# A nanobody against holo-[acyl-carrier-protein] synthase

Our target was holo-[acyl-carrier-protein] synthase: MIAGIGIDVVDIARFERSIARTPALVDRLFAESERGRPARSLAARFAAKESLIKALGGHAVVRWHEMTVVQDADGNPDFELSGGLADHMRALGIDRVHLSMSHDAGIASAFVILESSGAMA

The starting nanobody, numbered sequentially along its chain, was: EVQLVESGGGLVQPGGSLTLSCAASGFTVSGNIMAWYRQAPGKKRELVAFILNAGGIDYMDSVKGRFTISRDNAKNSVYLQMNSLRAEDTAVYYCAAIMIHKHRVSWGQGTLVTVSS

Folding the sequences together gives this model.
Amino acid sequence: MIAGIGIDVVDIARFERSIARTPALVDRLFAESERGRPARSLAARFAAKESLIKALGGHAVVRWHEMTVVQDADGNPDFELSGGLADHMRALGIDRVHLSMSHDAGIASAFVILESSGAMA
Amino acid sequence: EVQLVESGGGLVQPGGSLTLSCAASGFTVSGNIMAWYRQAPGKKRELVAFILNAGGIDYMDSVKGRFTISRDNAKNSVYLQMNSLRAEDTAVYYCAAIMIHKHRVSWGQGTLVTVSS
Repeated sequence: MIAGIGIDVVDIARFERSIARTPALVDRLFAESERGRPARSLAARFAAKESLIKALGGHAVVRWHEMTVVQDADGNPDFELSGGLADHMRALGIDRVHLSMSHDAGIASAFVILESSGAMA
Repeated sequence: EVQLVESGGGLVQPGGSLTLSCAASGFTVSGNIMAWYRQAPGKKRELVAFILNAGGIDYMDSVKGRFTISRDNAKNSVYLQMNSLRAEDTAVYYCAAIMIHKHRVSWGQGTLVTVSS
């Protein structure tokens, strides 16, 4: 059963300029392992994390550093979720998180689908 | 015109509490990144806490468990609840709006917090 969906779209050039004006923000928005990536990758990762929060419905306090975008063995994007966020999602019975990311025409986009089988409800 | 007005600063004893307020006009706090920064004399301005477009939050390590950022969309305002204050929390506190689609960062004038015995 779909438990939530989140979509976010980020203008890569505007995102890059915002990072440049607030460099301390980059250190708080991204794990150290993520920070060397080009602006298009960082914009897509930002959109992915925003999409996950939207899919959760906006009532939970979400700690930003509990979300990390990683690649699976096939190179596909995925989330590594930790801490209170991971516990909260488990308590809601969410057992699958689907992530898709793309960038084209100067835009980064991400889609998140949360799935519940009811096994942990 | 974008404006951010901080209030709620003052003199407080160690272990005390203050609530800072940031009233925004000319834009909505929902859908923008809102942050609290602080700057002690002779030091760099540091990011204390933020609340993102979709409501994700985080804090600098030294204030975790003591400070809470919140947003009230109906009042178009952002707050910083500061508990268990320490002398090292003494600084001018600034509200900031990071508006990605406008590639702008706007700052308030700041409000002074003094934690002293």

All structures and binding effects here were model predictions, and experiments might show otherwise.

## Histidine 103 to aspartate

Swapping the binder's histidine 103 to aspartate, in CDR3, was likely a large improvement. Histidine had touched target Arg14 and hydrogen-bonded to Arg17. Aspartate formed salt bridges with target Arg17 and Arg21, plus a backbone hydrogen bond to Arg21, its negative charge presumably suiting this basic helix. This variant became the current lead.

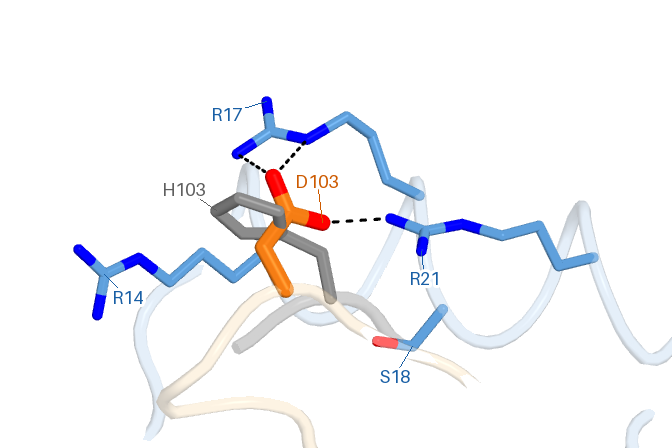
Histidine 103 (gray) to aspartate (orange), with target Arg14, Arg17 and Arg21 in blue. The close-ups each come from a single predicted structure, whose polar contacts are dashed; a bond that most other predictions lack is treated as absent in the text.

## Aspartate 103 to threonine

With aspartate 103 to threonine, predicted association seemed to hold. Both salt bridges vanished, but the backbone bond to target Arg21 survived, and binder Tyr37 and Trp107 reached target Pro23, perhaps compensating. Aspartate stayed.

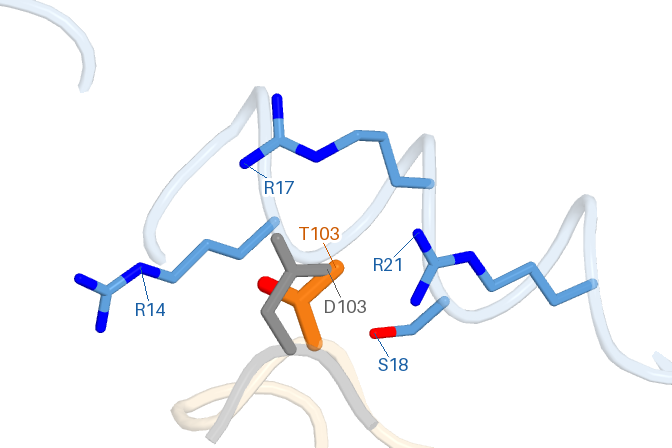
Aspartate 103 to threonine, beside target Arg17 and Arg21.

## Leucine 52 to histidine, glycine 56 to isoleucine

Next came leucine 52 to histidine with glycine 56 to isoleucine, both in CDR2. The prediction: reduced binding. Histidine traded contact with target Leu29 for a hydrogen bond to Glu50. Isoleucine settled against target Ile53 and Val62, while binder Ala54 lost its packing. Neither swap could be blamed alone.

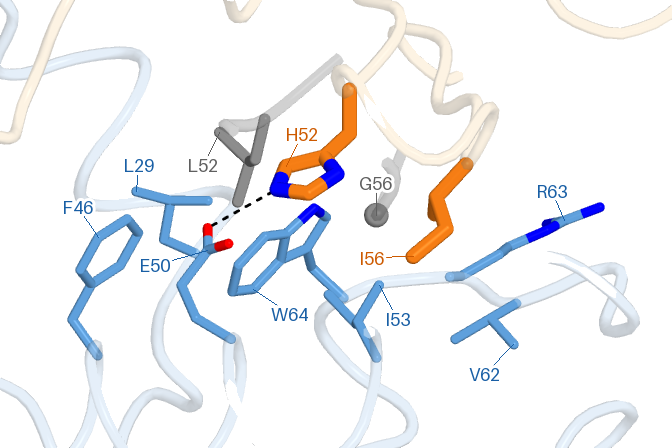
Leucine 52 to histidine and glycine 56 to isoleucine, near target Glu50, Ile53 and Val62.

## Valine 105 to proline

Valine 105 to proline, in CDR3, was likely a major setback. Valine had rested against target Arg21 and Thr22, whereas this variant could not be placed reliably. Proline restricts the backbone and may have distorted the loop.

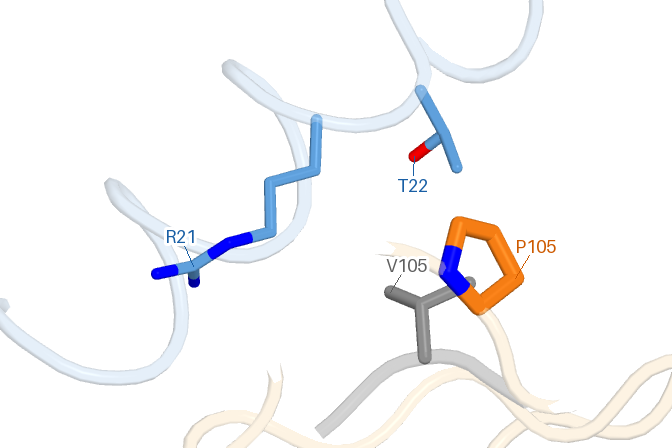
Valine 105 to proline, beside target Arg21 and Thr22.

## Glycine 55 to phenylalanine

With glycine 55 to phenylalanine, modelled association seemed to deteriorate sharply. This CDR2 glycine had only grazed target Val62, yet no dependable complex emerged without it. Perhaps the loop needed its smallness or backbone freedom.

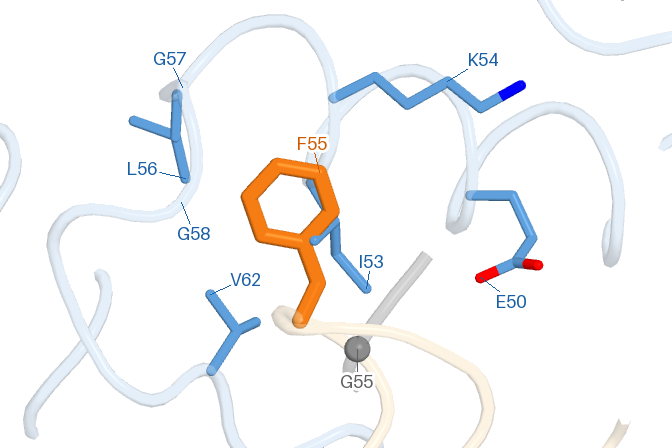
Glycine 55 to phenylalanine, overlaid on the earlier pose near target Ile53, Lys54 and Val62.

## Glycine 55 to serine, glycine 56 to isoleucine

For glycine 55 to serine with glycine 56 to isoleucine, the predicted call was greatly reduced binding. Both glycines had brushed target Val62; now the binder's placement was uncertain. Isoleucine 56 had allowed a defined complex earlier, casting suspicion on even a small side chain at 55.

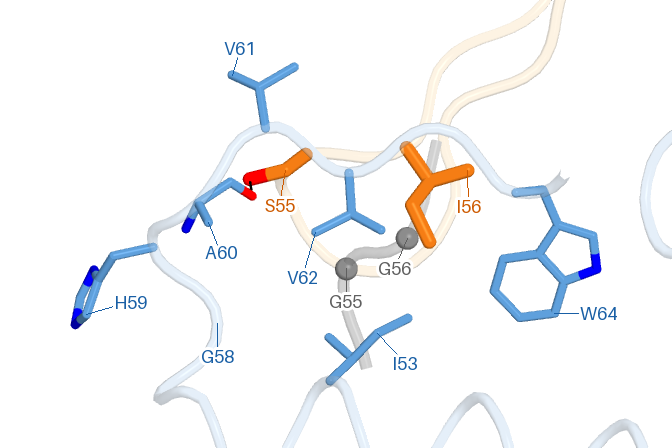
Glycine 55 to serine and glycine 56 to isoleucine, near target Ile53 and Val62.

## Isoleucine 57 to leucine

Isoleucine 57 to leucine, in CDR2, was likely an improvement. Leucine kept the packing on target Val61 and the backbone hydrogen bonds with Val62 and Trp64, while losing touch with Arg63. Those contacts did not explain the gain. This variant became the current lead.

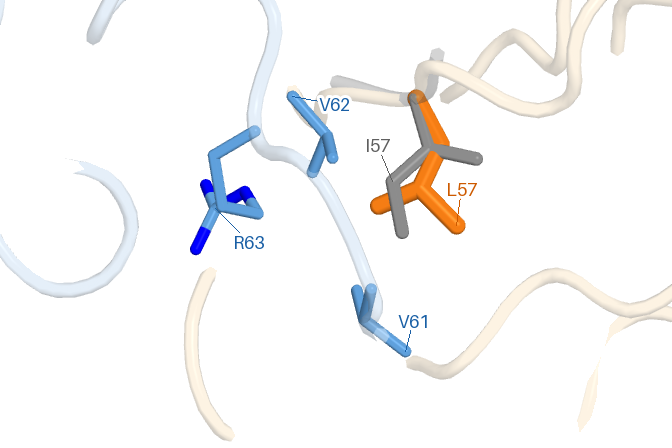
Isoleucine 57 to leucine, alongside target Val61, Val62 and Arg63.

## Leucine 52 to isoleucine, leucine 57 to histidine

With leucine 52 to isoleucine and leucine 57 to histidine, computed association seemed to weaken greatly. Isoleucine touched target Glu50 instead of Phe46, while histidine preserved the backbone pairing. Poorer hydrophobic fit was plausible at either position.

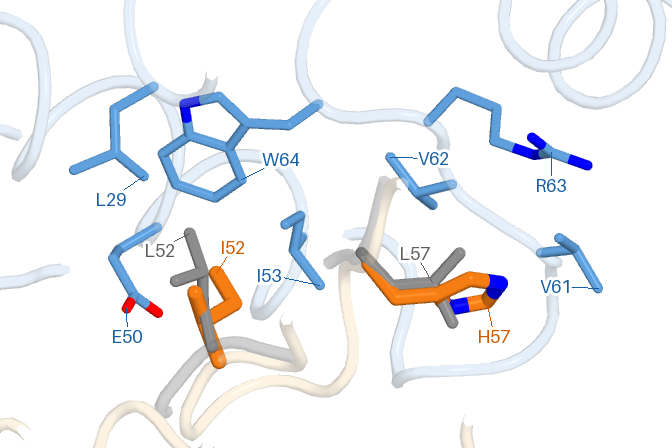
Leucine 52 to isoleucine and leucine 57 to histidine, near target Glu50, Val61 and Trp64.

## Aspartate 103 to threonine, alongside leucine 57

Aspartate 103 to threonine returned, now on the lead carrying Leu57. The prediction: weaker binding. Threonine again gave up the salt bridges to target Arg17 and Arg21, this time gaining nothing elsewhere. The charge's value apparently depended on the surrounding interface.

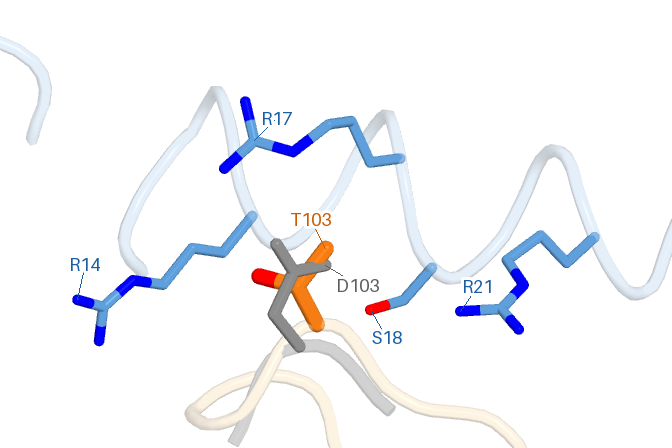
Aspartate 103 to threonine, facing target Arg14, Arg17 and Arg21.

## Leucine 52 to phenylalanine

Leucine 52 to phenylalanine was likely a severe setback. The ring met target Glu50 rather than Phe46, and two hydrogen bonds disappeared: binder Leu57 to target Trp64, and binder Asp58 to target His65. Extra bulk may have pried CDR2 away.

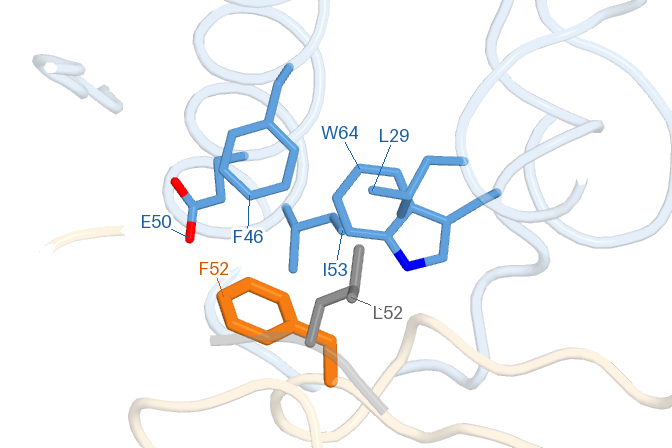
Leucine 52 to phenylalanine, among target Phe46, Glu50 and Trp64.

## Glycine 56 to tyrosine

With glycine 56 to tyrosine, predicted association seemed to deteriorate. Where glycine had made little contact, tyrosine lay against target Ile53, Val62, Arg63 and Trp64. But neighbouring binder Leu57 lost its packing on target Val61 and its backbone bond with Val62, possibly outweighing those additions.

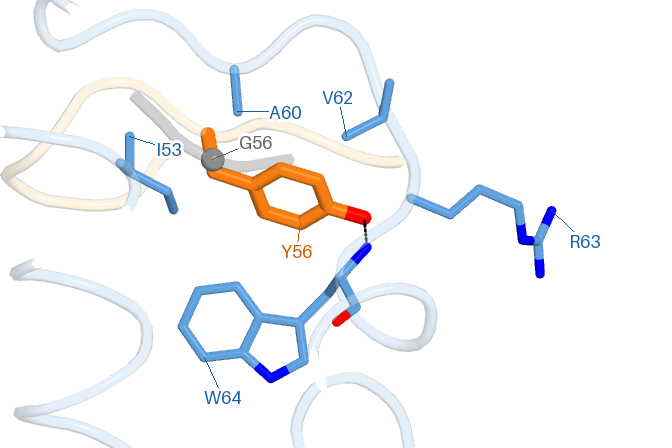
Glycine 56 to tyrosine, near target Ile53, Val62 and Trp64.

## Asparagine 53 to proline, aspartate 58 to serine

Then came asparagine 53 to proline with aspartate 58 to serine, both in CDR2. The predicted call: little change. Proline packed against target Glu50, which asparagine had only skimmed. Serine exchanged aspartate's bonds to target Arg63 and His65 for a hydrogen bond to Arg28. Gains may have balanced losses, and neither swap was kept.

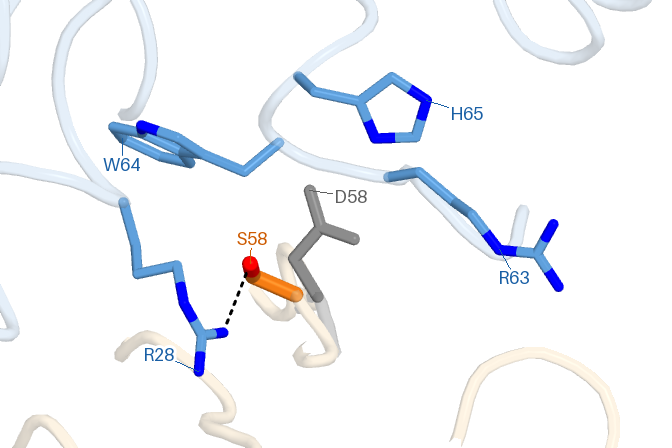
Aspartate 58 to serine, with target Arg28, Arg63 and His65.

## Aspartate 58 to valine, aspartate 103 to threonine

Aspartate 58 to valine with aspartate 103 to threonine was likely a large setback. The aspartates had formed salt bridges with target Arg63, Arg17 and Arg21, and without them no trustworthy arrangement emerged. Threonine alone had cost less, suggesting that valine added to the damage.

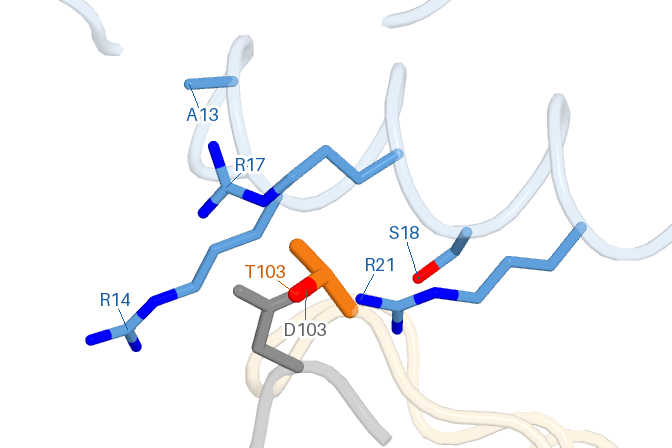
Aspartate 103 to threonine, overlaid on the earlier pose near target Arg17 and Arg21.

## Tyrosine 59 to aspartate

With tyrosine 59 to aspartate, in CDR2, modelled association seemed to hold. A salt bridge replaced the packing against target Arg63, apparently an even trade, and the backbone bond to target Arg28 persisted. The current lead kept tyrosine.

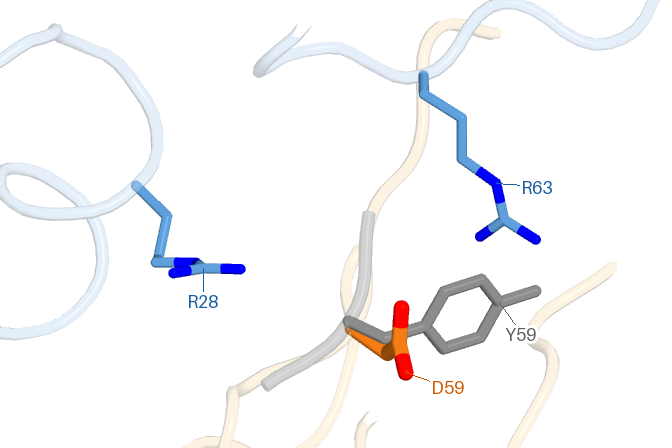
Tyrosine 59 to aspartate, with target Arg28 and Arg63.

## Asparagine 53 to leucine, histidine 101 to isoleucine

For asparagine 53 to leucine with histidine 101 to isoleucine, the prediction was enhanced binding. Position 53 still scarcely reached target Glu50, and 101, in CDR3, kept its backbone bond to target Arg14. The contacts offered no explanation, and neither swap could take sole credit. Both entered the current lead.

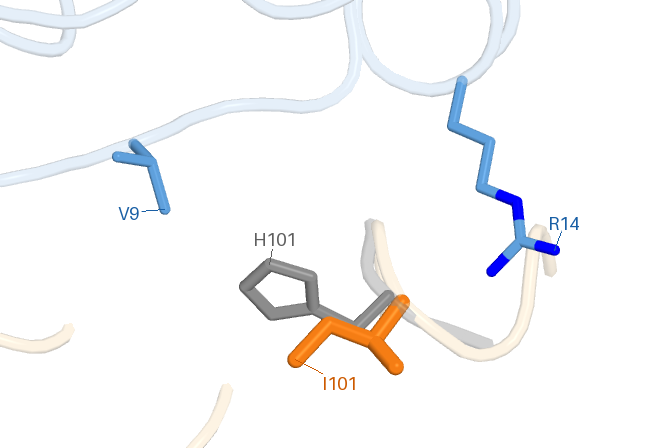
Histidine 101 to isoleucine, near target Val9 and Arg14.

## Leucine 52 to tryptophan, leucine 57 to isoleucine

Leucine 52 to tryptophan with leucine 57 to isoleucine was likely a major setback. Binder Leu52 had nestled among target Leu29, Phe46 and Trp64; this variant had no convincing placement. Since isoleucine 57 had been accommodated before, crowding by tryptophan seemed the likelier cause.

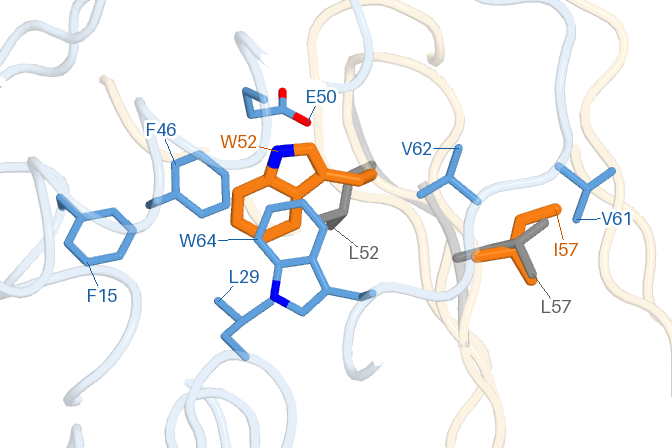
Leucine 52 to tryptophan and leucine 57 to isoleucine, overlaid on the earlier pose near target Phe46, Val61 and Trp64.

## Leucine 52 to tyrosine

With leucine 52 to tyrosine, predicted association seemed to deteriorate steeply. The complex became uncertain, suggesting again that an aromatic ring fitted poorly where leucine had met target Leu29, Phe46 and Trp64.

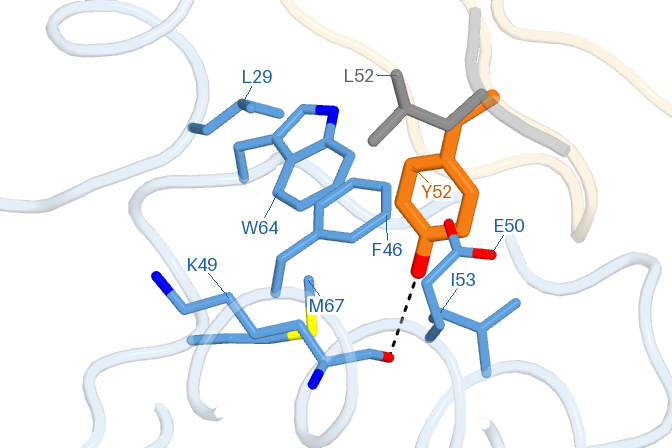
Leucine 52 to tyrosine, among target Leu29, Phe46 and Trp64.

## Aspartate 58 to threonine

For aspartate 58 to threonine, the predicted call was much weaker binding. Aspartate had bonded to target Arg63 and His65, and threonine left no reliable complex. Lost charge alone seemed insufficient, since serine had been tolerated alongside proline 53. Branching near the backbone, shared by threonine and valine, may have mattered.

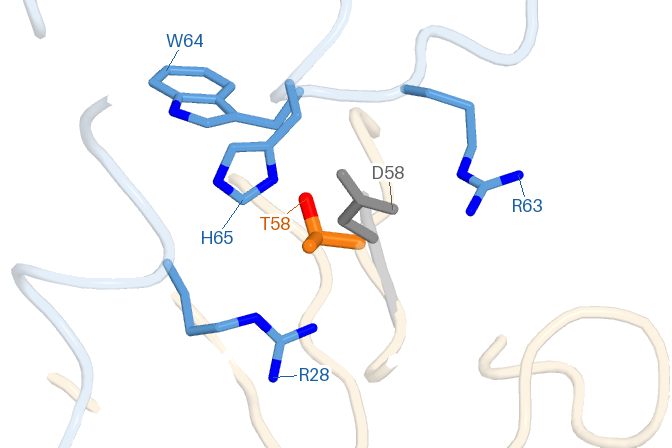
Aspartate 58 to threonine, overlaid on the earlier pose near target Arg63 and His65.

## The swaps carried forward

The best design combined histidine 103 to aspartate, isoleucine 57 to leucine, asparagine 53 to leucine and histidine 101 to isoleucine. It was predicted to bind far better than the start.

Its sequence was: EVQLVESGGGLVQPGGSLTLSCAASGFTVSGNIMAWYRQAPGKKRELVAFILLAGGLDYMDSVKGRFTISRDNAKNSVYLQMNSLRAEDTAVYYCAAIMIIKDRVSWGQGTLVTVSS

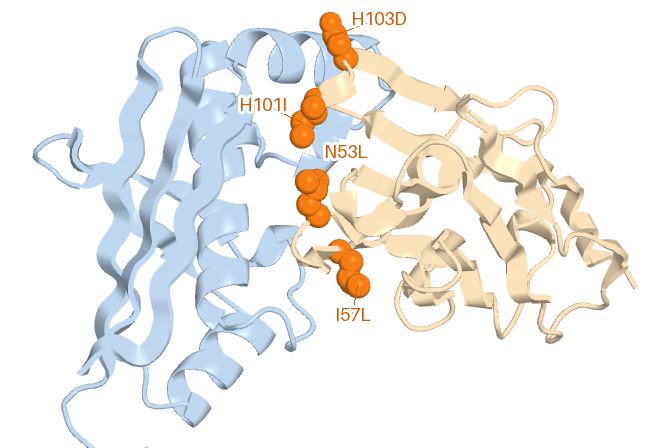
The final complex, with the target pale blue, the binder pale orange and the changed side chains as orange spheres.

So what did this target want? In CDR2, the predictions favored leucine at 52, against target Leu29, Phe46 and Trp64, and leucine at 57, its backbone paired with target Val62 and Trp64. They favored aspartate at 58, facing target Arg63 and His65, and at 103, facing target Arg17 and Arg21. Leucine 53 and isoleucine 101 were supported only as a pair.

Hydrophobic packing filled out the modelled interface: binder Phe50 met target Leu29 and Trp64, binder Ile100 met target Phe15, and the binder's framework residues Tyr37 and Trp107 met target Pro23.

The predictions argued against aromatic rings at binder position 52, replacing the glycines at 55 and 56, threonine or valine at 58, and proline at 105. Added contacts did not ensure better predicted binding, particularly when they came at the expense of CDR2's backbone pairing.